# Designing a nanobody against ZapC

The target was cell division protein ZapC from Gammaproteobacteria.

Target sequence: MLRPSERWYWTYCPTKDRLLLDISDDAQFCSPFAASQLISQPVQQALSMAEAEMFWAIDDSLQLLALPPTVRLEICLTALSSAFVLPQGHKSWYFQAYSEYSPKAFELVRLHGSNSQYALVVATEGQSSSCLLLGEVDTLAGKTLPRLHLLRLLNNRLLPLQQGAQYRQSA

Starting nanobody, numbered sequentially along the chain: EVQLVESGGGLVQAGGSLRLSCVASGITIKGNELAWYRQPPGNERDWVATILIYLTSYADSVKGRFTVSRDNAKNTLYLQMNSLEPEDTATYYCWDRDDDIWGQGTLVTVSS

Computed backbone of the complex, before any changes:
Amino acid sequence: MLRPSERWYWTYCPTKDRLLLDISDDAQFCSPFAASQLISQPVQQALSMAEAEMFWAIDDSLQLLALPPTVRLEICLTALSSAFVLPQGHKSWYFQAYSEYSPKAFELVRLHGSNSQYALVVATEGQSSSCLLLGEVDTLAGKTLPRLHLLRLLNNRLLPLQQGAQYRQSA
Amino acid sequence: EVQLVESGGGLVQAGGSLRLSCVASGITIKGNELAWYRQPPGNERDWVATILIYLTSYADSVKGRFTVSRDNAKNTLYLQMNSLEPEDTATYYCWDRDDDIWGQGTLVTVSS
């Protein structure tokens, strides 16, 4: 698996209207985020030490899911890119409510719409968290959300990953 | 039945372009890790390009000339090949890693 490097650069590409991470001559990450969704439009901004630490913390959490290295890399990069995204309103009515829970950043959690799915907590703020879906989920509002969809949820929609649980569903 | 079918191969002059298609049936490729491989005459199958949802990668020999893409609505993987060289002559295969399914291949011949 490619390792994060200070020679990786965030760049907003006007032609594609997407935030990119320039990894190497052989690999490209093209995030789902257009200019209208971004706090700022970086120009050749080197990957920071903090972003590298976030990358490894997320990859460590993902070890619980026995995912291929390429899939883990994509999840990590998508999570890193979310830090550039403008604050969103929460979509908590999409999922069942439970008891109050205070997740840690980069923790794996479970969500329950019409089906159950794993998510990665990419950031926490007060009683809500930004979450990255690790698989497709059918919401309680009749909408289907794809894998790697970013959304904000109140913390009482999140359940901790049970100790000893293994990932048994395709992402 | 589940299958991947490549098309778009043929004879092209050096410097030309082709676009290969790989249509999936019986499965959904949305979100899957997909790849193009090629097998030159008398040689082993070589990796060409890989695509995930947001991440793409290319072999050194094709970087800057080939572009992999997908259209989830058409359940189709594409390979745009530009600035073709005689060394690109091969049978091109698509592969769905998640389902471990290969296509039957499409022949590309690049003449000088």

All structures and effects on binding described here came from computational prediction, and none was measured in a laboratory.

## CDR1 and its neighbours

The first design changed E to Y at position 33 in CDR1, and the predicted effect was positive. E33 had hydrogen-bonded to target T70, whereas Y33 rested against V71 on the same helix. An aromatic ring plausibly suited that nonpolar side chain better than a carboxylate did. Elsewhere, binder K30 gained a salt bridge with target E136, and the backbone of binder L55 lost its hydrogen bond to target E74. This design became the running best.

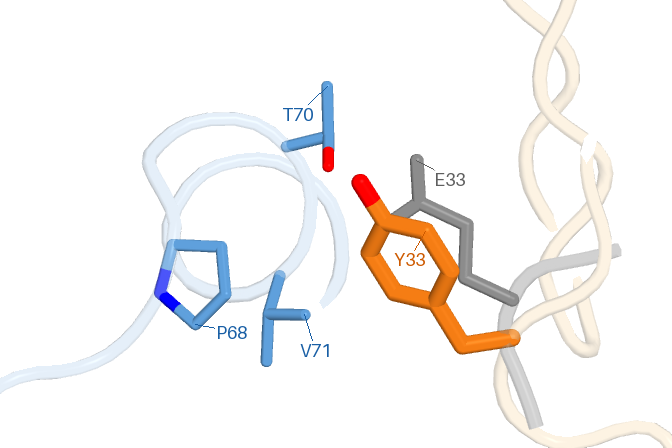
E to Y at position 33 near target P68, T70 and V71, with the old side chain gray, the new one orange and target residues blue. Each close-up shows one of several predicted models, with close polar atoms joined by dashes; the discussion ignores those that don't recur across predictions.

The next design combined G to D at position 31 in CDR1, T to E at position 56 in CDR2 and D to G at position 100 in CDR3. Predicted affinity was lower than for the running best. D31 only grazed target P146, E56 kept the backbone hydrogen bond that T56 had made with target Q28, and position 100 had no lasting contact in either form. Binder L55 regained its bond to E74, but the K30 salt bridge disappeared. No single change could be blamed, and none was kept.

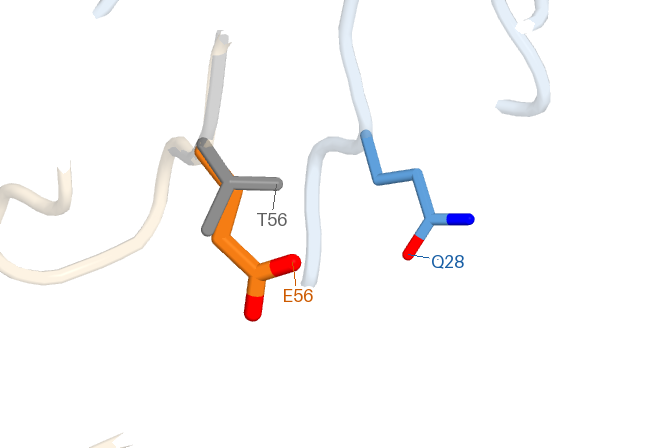
T to E at position 56, beside target Q28.

Changing K to R at position 30 and N to S at position 32, with I to L at position 53 in CDR2, was predicted to diminish binding sharply. The nanobody docked differently. R30 left target E136 for a salt bridge with D22 and contacts along S24 to Q28, while position 32 traded a faint touch on R147 for one on Q28. L53 gave up the backbone hydrogen bond to target E74 and lay against L2, I23, A27, Q28 and L73. These new contacts apparently did not make up for the original arrangement.

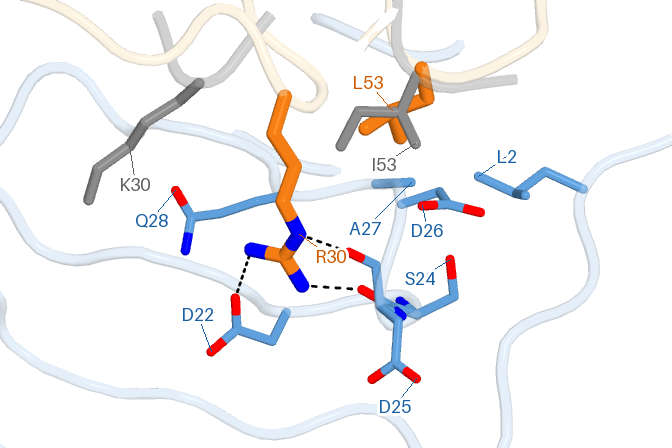
I to L at position 53 and K to R at position 30, superimposed near target L2, D22 and S24 to Q28.

## CDR2 against the target's helix and strand

Three adjacent residues changed next: I to L at position 53, Y to F at position 54 and L to I at position 55. The predicted effect was strongly negative. Y54 had nestled among target F29, P32, T78 and L148, with its backbone hydrogen-bonded to C30 and E74. In the altered pose, F54 reached only A27. I55 lay against target M1, P69, T70 and L73, where L55 had met F29, L73 and E74, and L53 again moved toward L2 and I23. Chemically conservative changes had together displaced the loop.

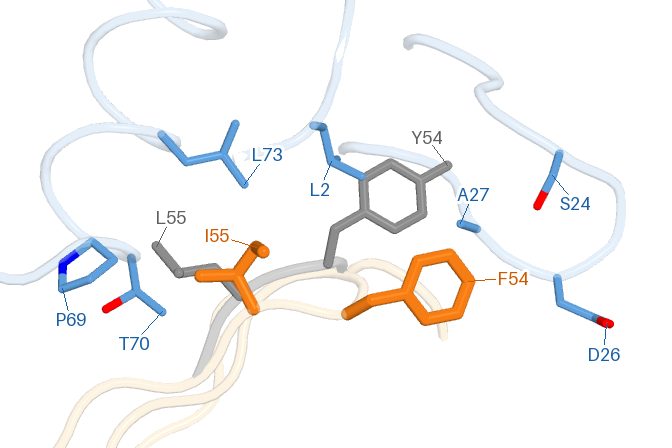
L to I at position 55 and Y to F at position 54, superimposed near target A27, P69, T70 and L73.

With N to L at position 32, L to I at position 52 and Y to H at position 54, predicted affinity was much lower. No reliable binding arrangement emerged. N32 had scarcely reached the target, but L52 had covered T70, V71 and E74. Isoleucine branches closer to the backbone, and histidine is smaller and more polar than tyrosine, so either CDR2 change could have spoiled the fit.

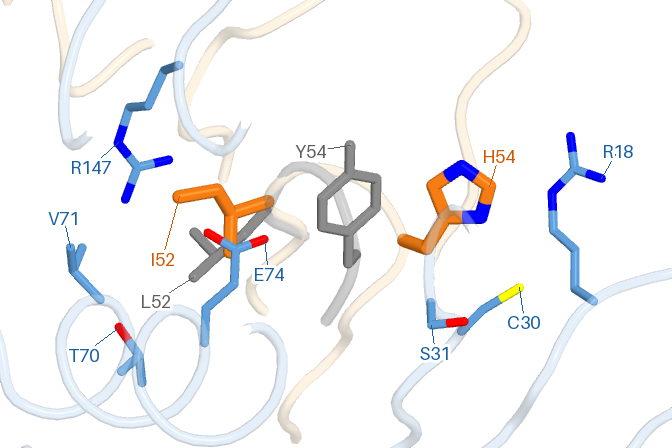
Y to H at position 54 and L to I at position 52, superimposed near target C30, T70, V71 and E74.

On its own, I to L at position 53 had a strongly negative predicted effect. The backbone bond to target E74 gave way once more to packing against L2, I23, A27, Q28 and L73. This change was therefore enough to shift the pose in this background, and it may have driven the earlier shifts too. The contacts did not reveal why so similar a side chain mattered so much.

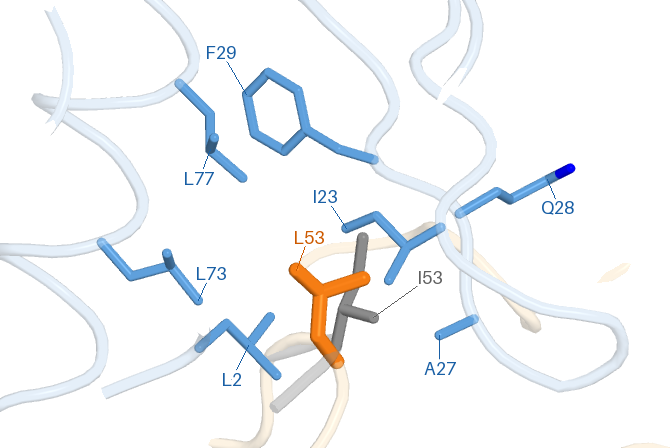
I to L at position 53, superimposed near target L2, I23, A27, Q28 and L73.

Pairing G to D at position 31 with I to L at position 53 was predicted to diminish binding greatly. The nanobody could not be placed with confidence. G31 had made no stable contact, and introducing aspartate there did not offset the leucine.

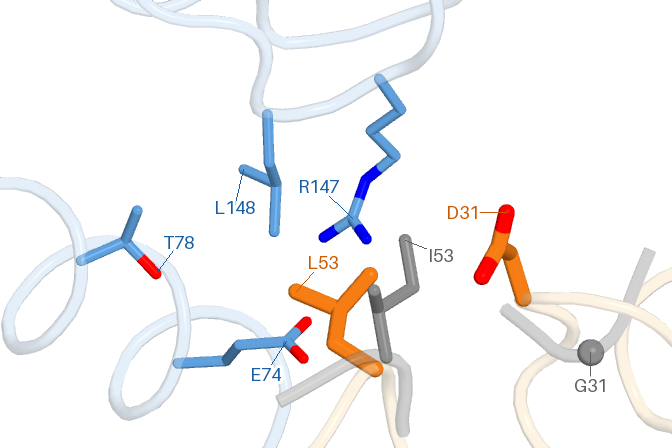
I to L at position 53 and G to D at position 31, superimposed near target E74, T78, R147 and L148.

Another design reverted Y to E at position 33 and changed L to G at position 52. Predicted affinity was far lower, and the docking was uncertain. Both old side chains had rested on the target helix around V71. Since the starting design had docked with E33, the likelier cause was glycine, which removed the leucine's packing surface and could also have loosened the loop.

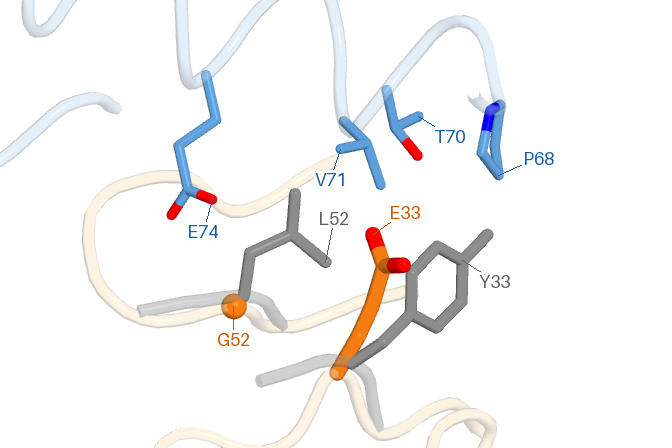
Y to E at position 33 and L to G at position 52, superimposed near target T70, V71 and E74.

For G to D at position 31 with T to E at position 56, the predicted effect was negative. D31 brushed target R147, and E56 preserved the backbone bond to Q28. Binder L55 again recovered its bond to E74 while K30 lost E136. The result resembled that of the earlier design containing this pair, so that setback had not required the change at position 100.

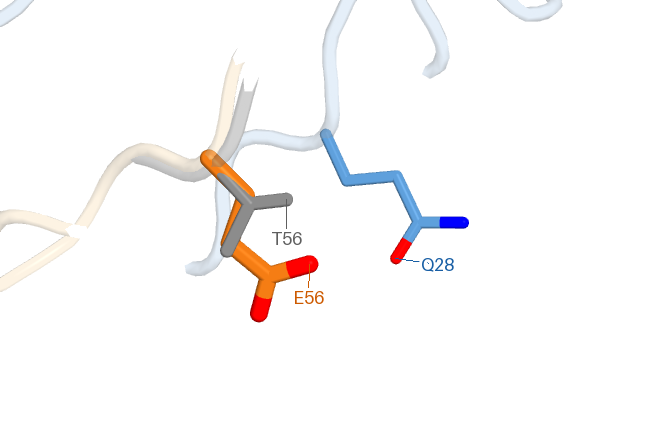
T to E at position 56, with target Q28 drawn.

Predicted affinity was much lower after K to R at position 30, I to R at position 53 and Y to R at position 54. No dependable pose remained. Arginine could in principle have preserved the K30 salt bridge, but the CDR2 changes put positive charges near target R147 and the nonpolar F29, P32 and L148. Charge repulsion and lost ring packing were both plausible causes.

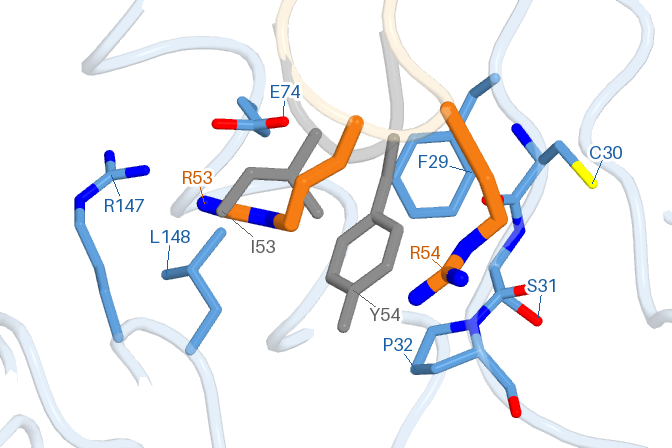
Y to R at position 54 and I to R at position 53, superimposed near target F29, P32, R147 and L148.

A design with K to H at position 30, L to N at position 52 and I to Y at position 53 was predicted to diminish binding severely. Its placement was unresolved. Histidine is a poor substitute for lysine in a salt bridge, asparagine offered a polar group where leucine had covered target V71, and tyrosine added bulk near E74. Their separate effects could not be distinguished.

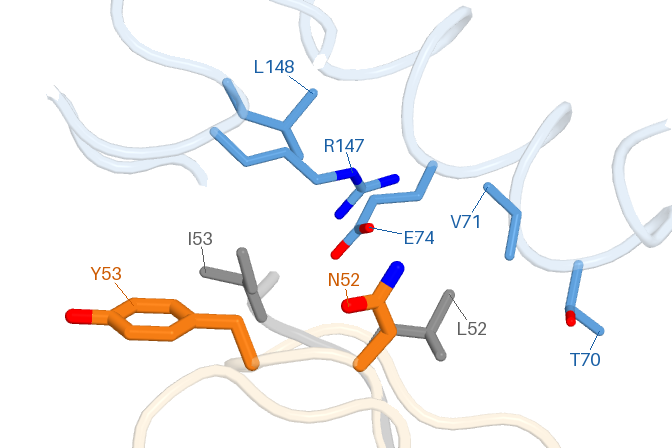
I to Y at position 53 and L to N at position 52, superimposed near target V71, E74, R147 and L148.

The single change of L to T at position 55 had a large negative predicted effect. No convincing complex formed in the model. L55 had bridged target F29 on the strand and L73 and E74 on the helix, and threonine was probably too short and polar to fill that space. The running best still carried only the change at position 33.

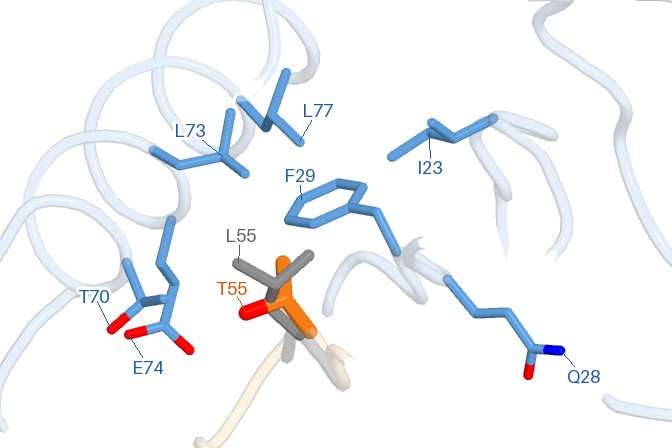
L to T at position 55, superimposed near target F29, L73, E74 and L77.

## Around target T70 and R147

Together, G to D at position 31 and S to I at position 57 in CDR2 were predicted to boost binding. S57 had only skimmed target D26, A27 and T70, whereas the larger, nonpolar I57 packed against T70. The backbone of D31 hydrogen-bonded to target R147, which also gained packing from binder Y33 and a salt bridge from D98 in CDR3. Binder L55 recovered its bond to E74, while K30 lost E136 and L52 lost V71.

The K30 salt bridge was evidently dispensable. Better packing at T70 and fuller engagement of R147 probably outweighed the losses, although neither change was tested alone. Both were carried into the new running best.

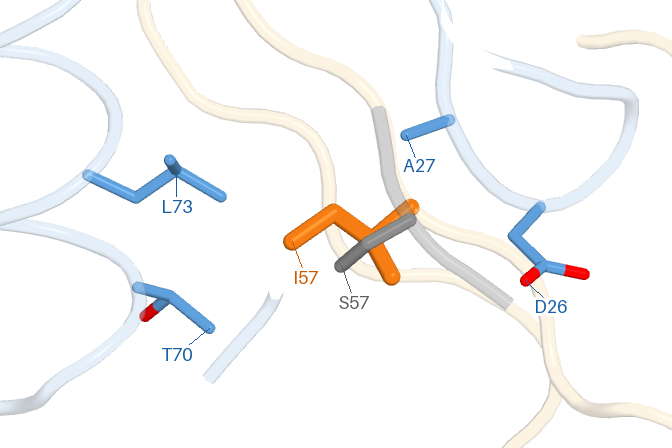
S to I at position 57, near target D26, A27, T70 and L73.

Next came I to L at position 53, T to E at position 56 and R to L at position 97 in CDR3. Predicted affinity was higher. This time L53 stayed in place, keeping the backbone bond to target E74 and the packing on L148 while adding R147. E56 retained the backbone bond to Q28. R97 had lightly touched target P68, T70 and V71, and L97 made no persistent contact. Binder Y33 gained a hydrogen bond to E74.

Leucine at position 53 thus depended on its surroundings. D31 alone had not rescued it, so I57, E56 or L97 may have helped hold the pose. This design became the running best, with no one change isolated as the cause.

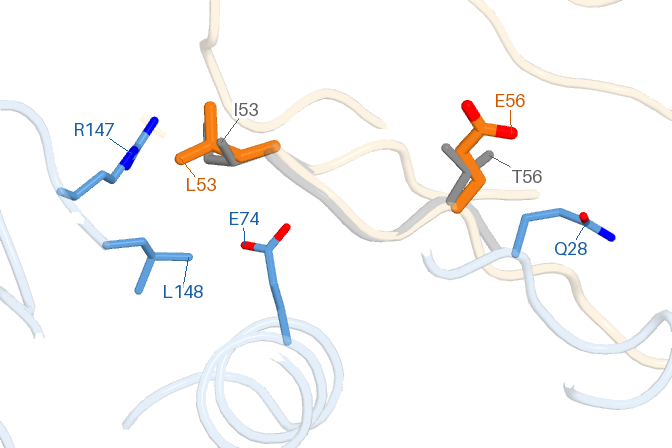
I to L at position 53 and T to E at position 56, near target Q28, E74, R147 and L148.

## The CDR2 core and the flanking loops

Changing Y to S at position 54, L to M at position 55 and E to D at position 56 gave a strongly negative predicted effect. The model found no trustworthy pose. Serine could hardly have filled the tyrosine's space among target F29, P32, T78 and L148. The more flexible methionine and shorter aspartate might also have disturbed the contacts with L73 and Q28.

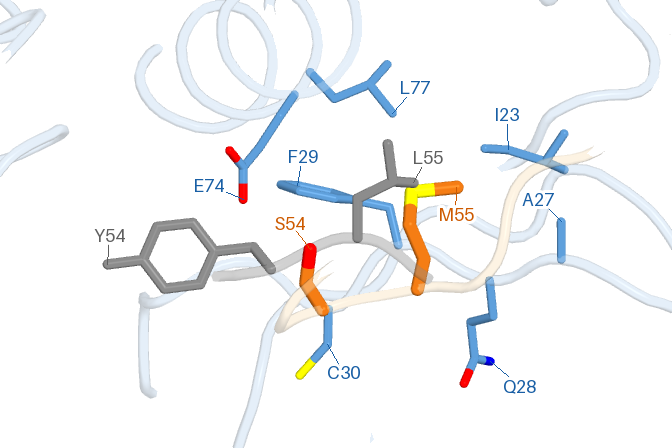
Y to S at position 54 and L to M at position 55, near target F29, C30, E74 and L77.

N to R at position 32 left predicted affinity essentially unchanged. Both side chains made only glancing contact with target R147, suggesting that this CDR1 position contributed little directly. The running best kept N32.

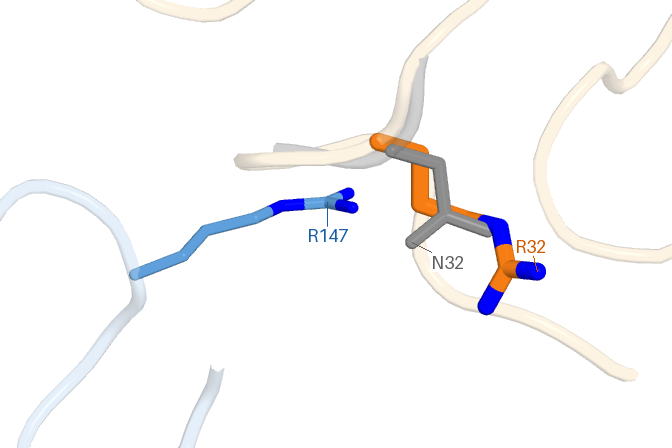
N to R at position 32, beside target R147.

Y to M at position 54, made alone, was predicted to diminish binding drastically. No pose was well supported. Methionine is nonpolar but lacks tyrosine's broad, rigid ring, which had probably both filled the site beside target F29 and P32 and positioned the backbone for its bonds to C30 and E74.

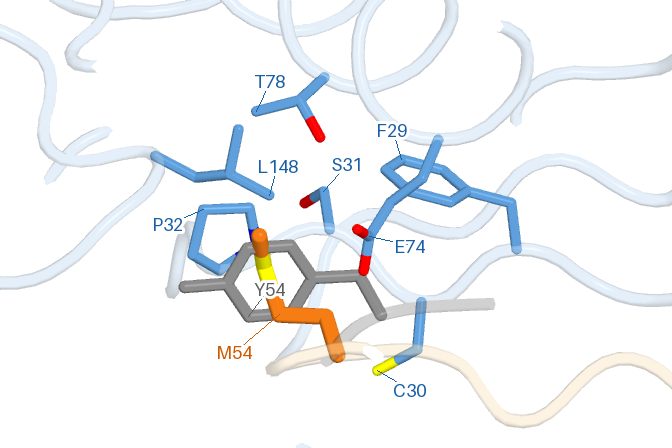
Y to M at position 54, among target F29, C30, P32, E74, T78 and L148.

With L to V at position 52 and D to L at position 98, predicted affinity was far lower. The docking was again unreliable. Valine had less reach toward target T70 and E74, and leucine could not replace the D98 salt bridge with R147. Either loss might have been responsible.

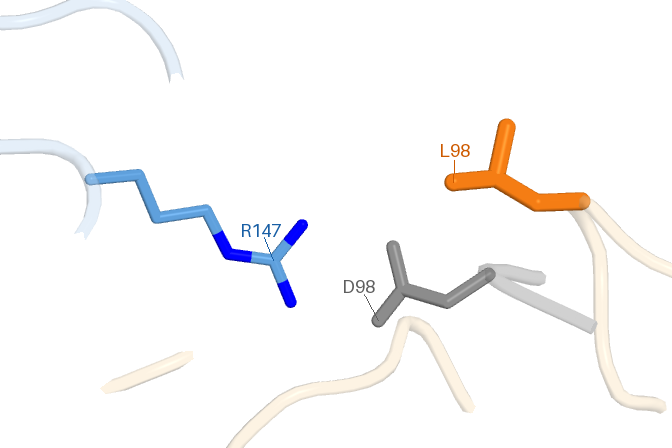
D to L at position 98, superimposed near target R147.

## The assembled interface

The overall best design carried D31, Y33, L53, E56, I57 and L97. Its modelled interface was confident, and its predicted affinity was much higher than that of the starting nanobody.

Final sequence: EVQLVESGGGLVQAGGSLRLSCVASGITIKDNYLAWYRQPPGNERDWVATILLYLEIYADSVKGRFTVSRDNAKNTLYLQMNSLEPEDTATYYCWDLDDDIWGQGTLVTVSS

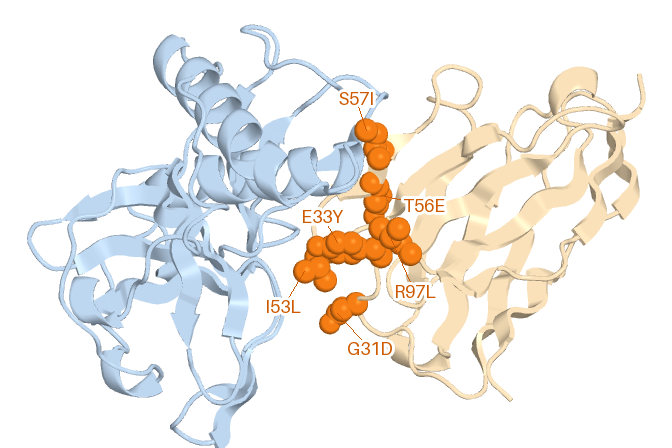
The whole final complex, with ZapC pale blue, the nanobody pale orange and side chains that differ from the start as orange spheres.

The predictions favored an interface carried by CDR2. The backbones of binder Y54, E56 and Y58 paired with target C30, Q28 and D26, while those of positions 53 to 55 hydrogen-bonded to E74. The clearest side-chain preferences were tyrosine at 54, against target F29, P32, T78 and L148, and leucine at 55, between F29 and the helix. Nonpolar L52 and I57 covered target T70. Around this core, the favored design had an aromatic residue at 33 spanning target V71, E74 and R147, with the D31 backbone and acidic D98 also engaging R147.

The predictions argued against replacing Y54 or putting a short, polar residue at 55, and every design that altered L52 fared badly, though always alongside other changes. Position 32 tolerated arginine. Leucine at 53 and the acidic residues at 31 and 56 appeared in both better and worse designs, so they were favored only in the right combination.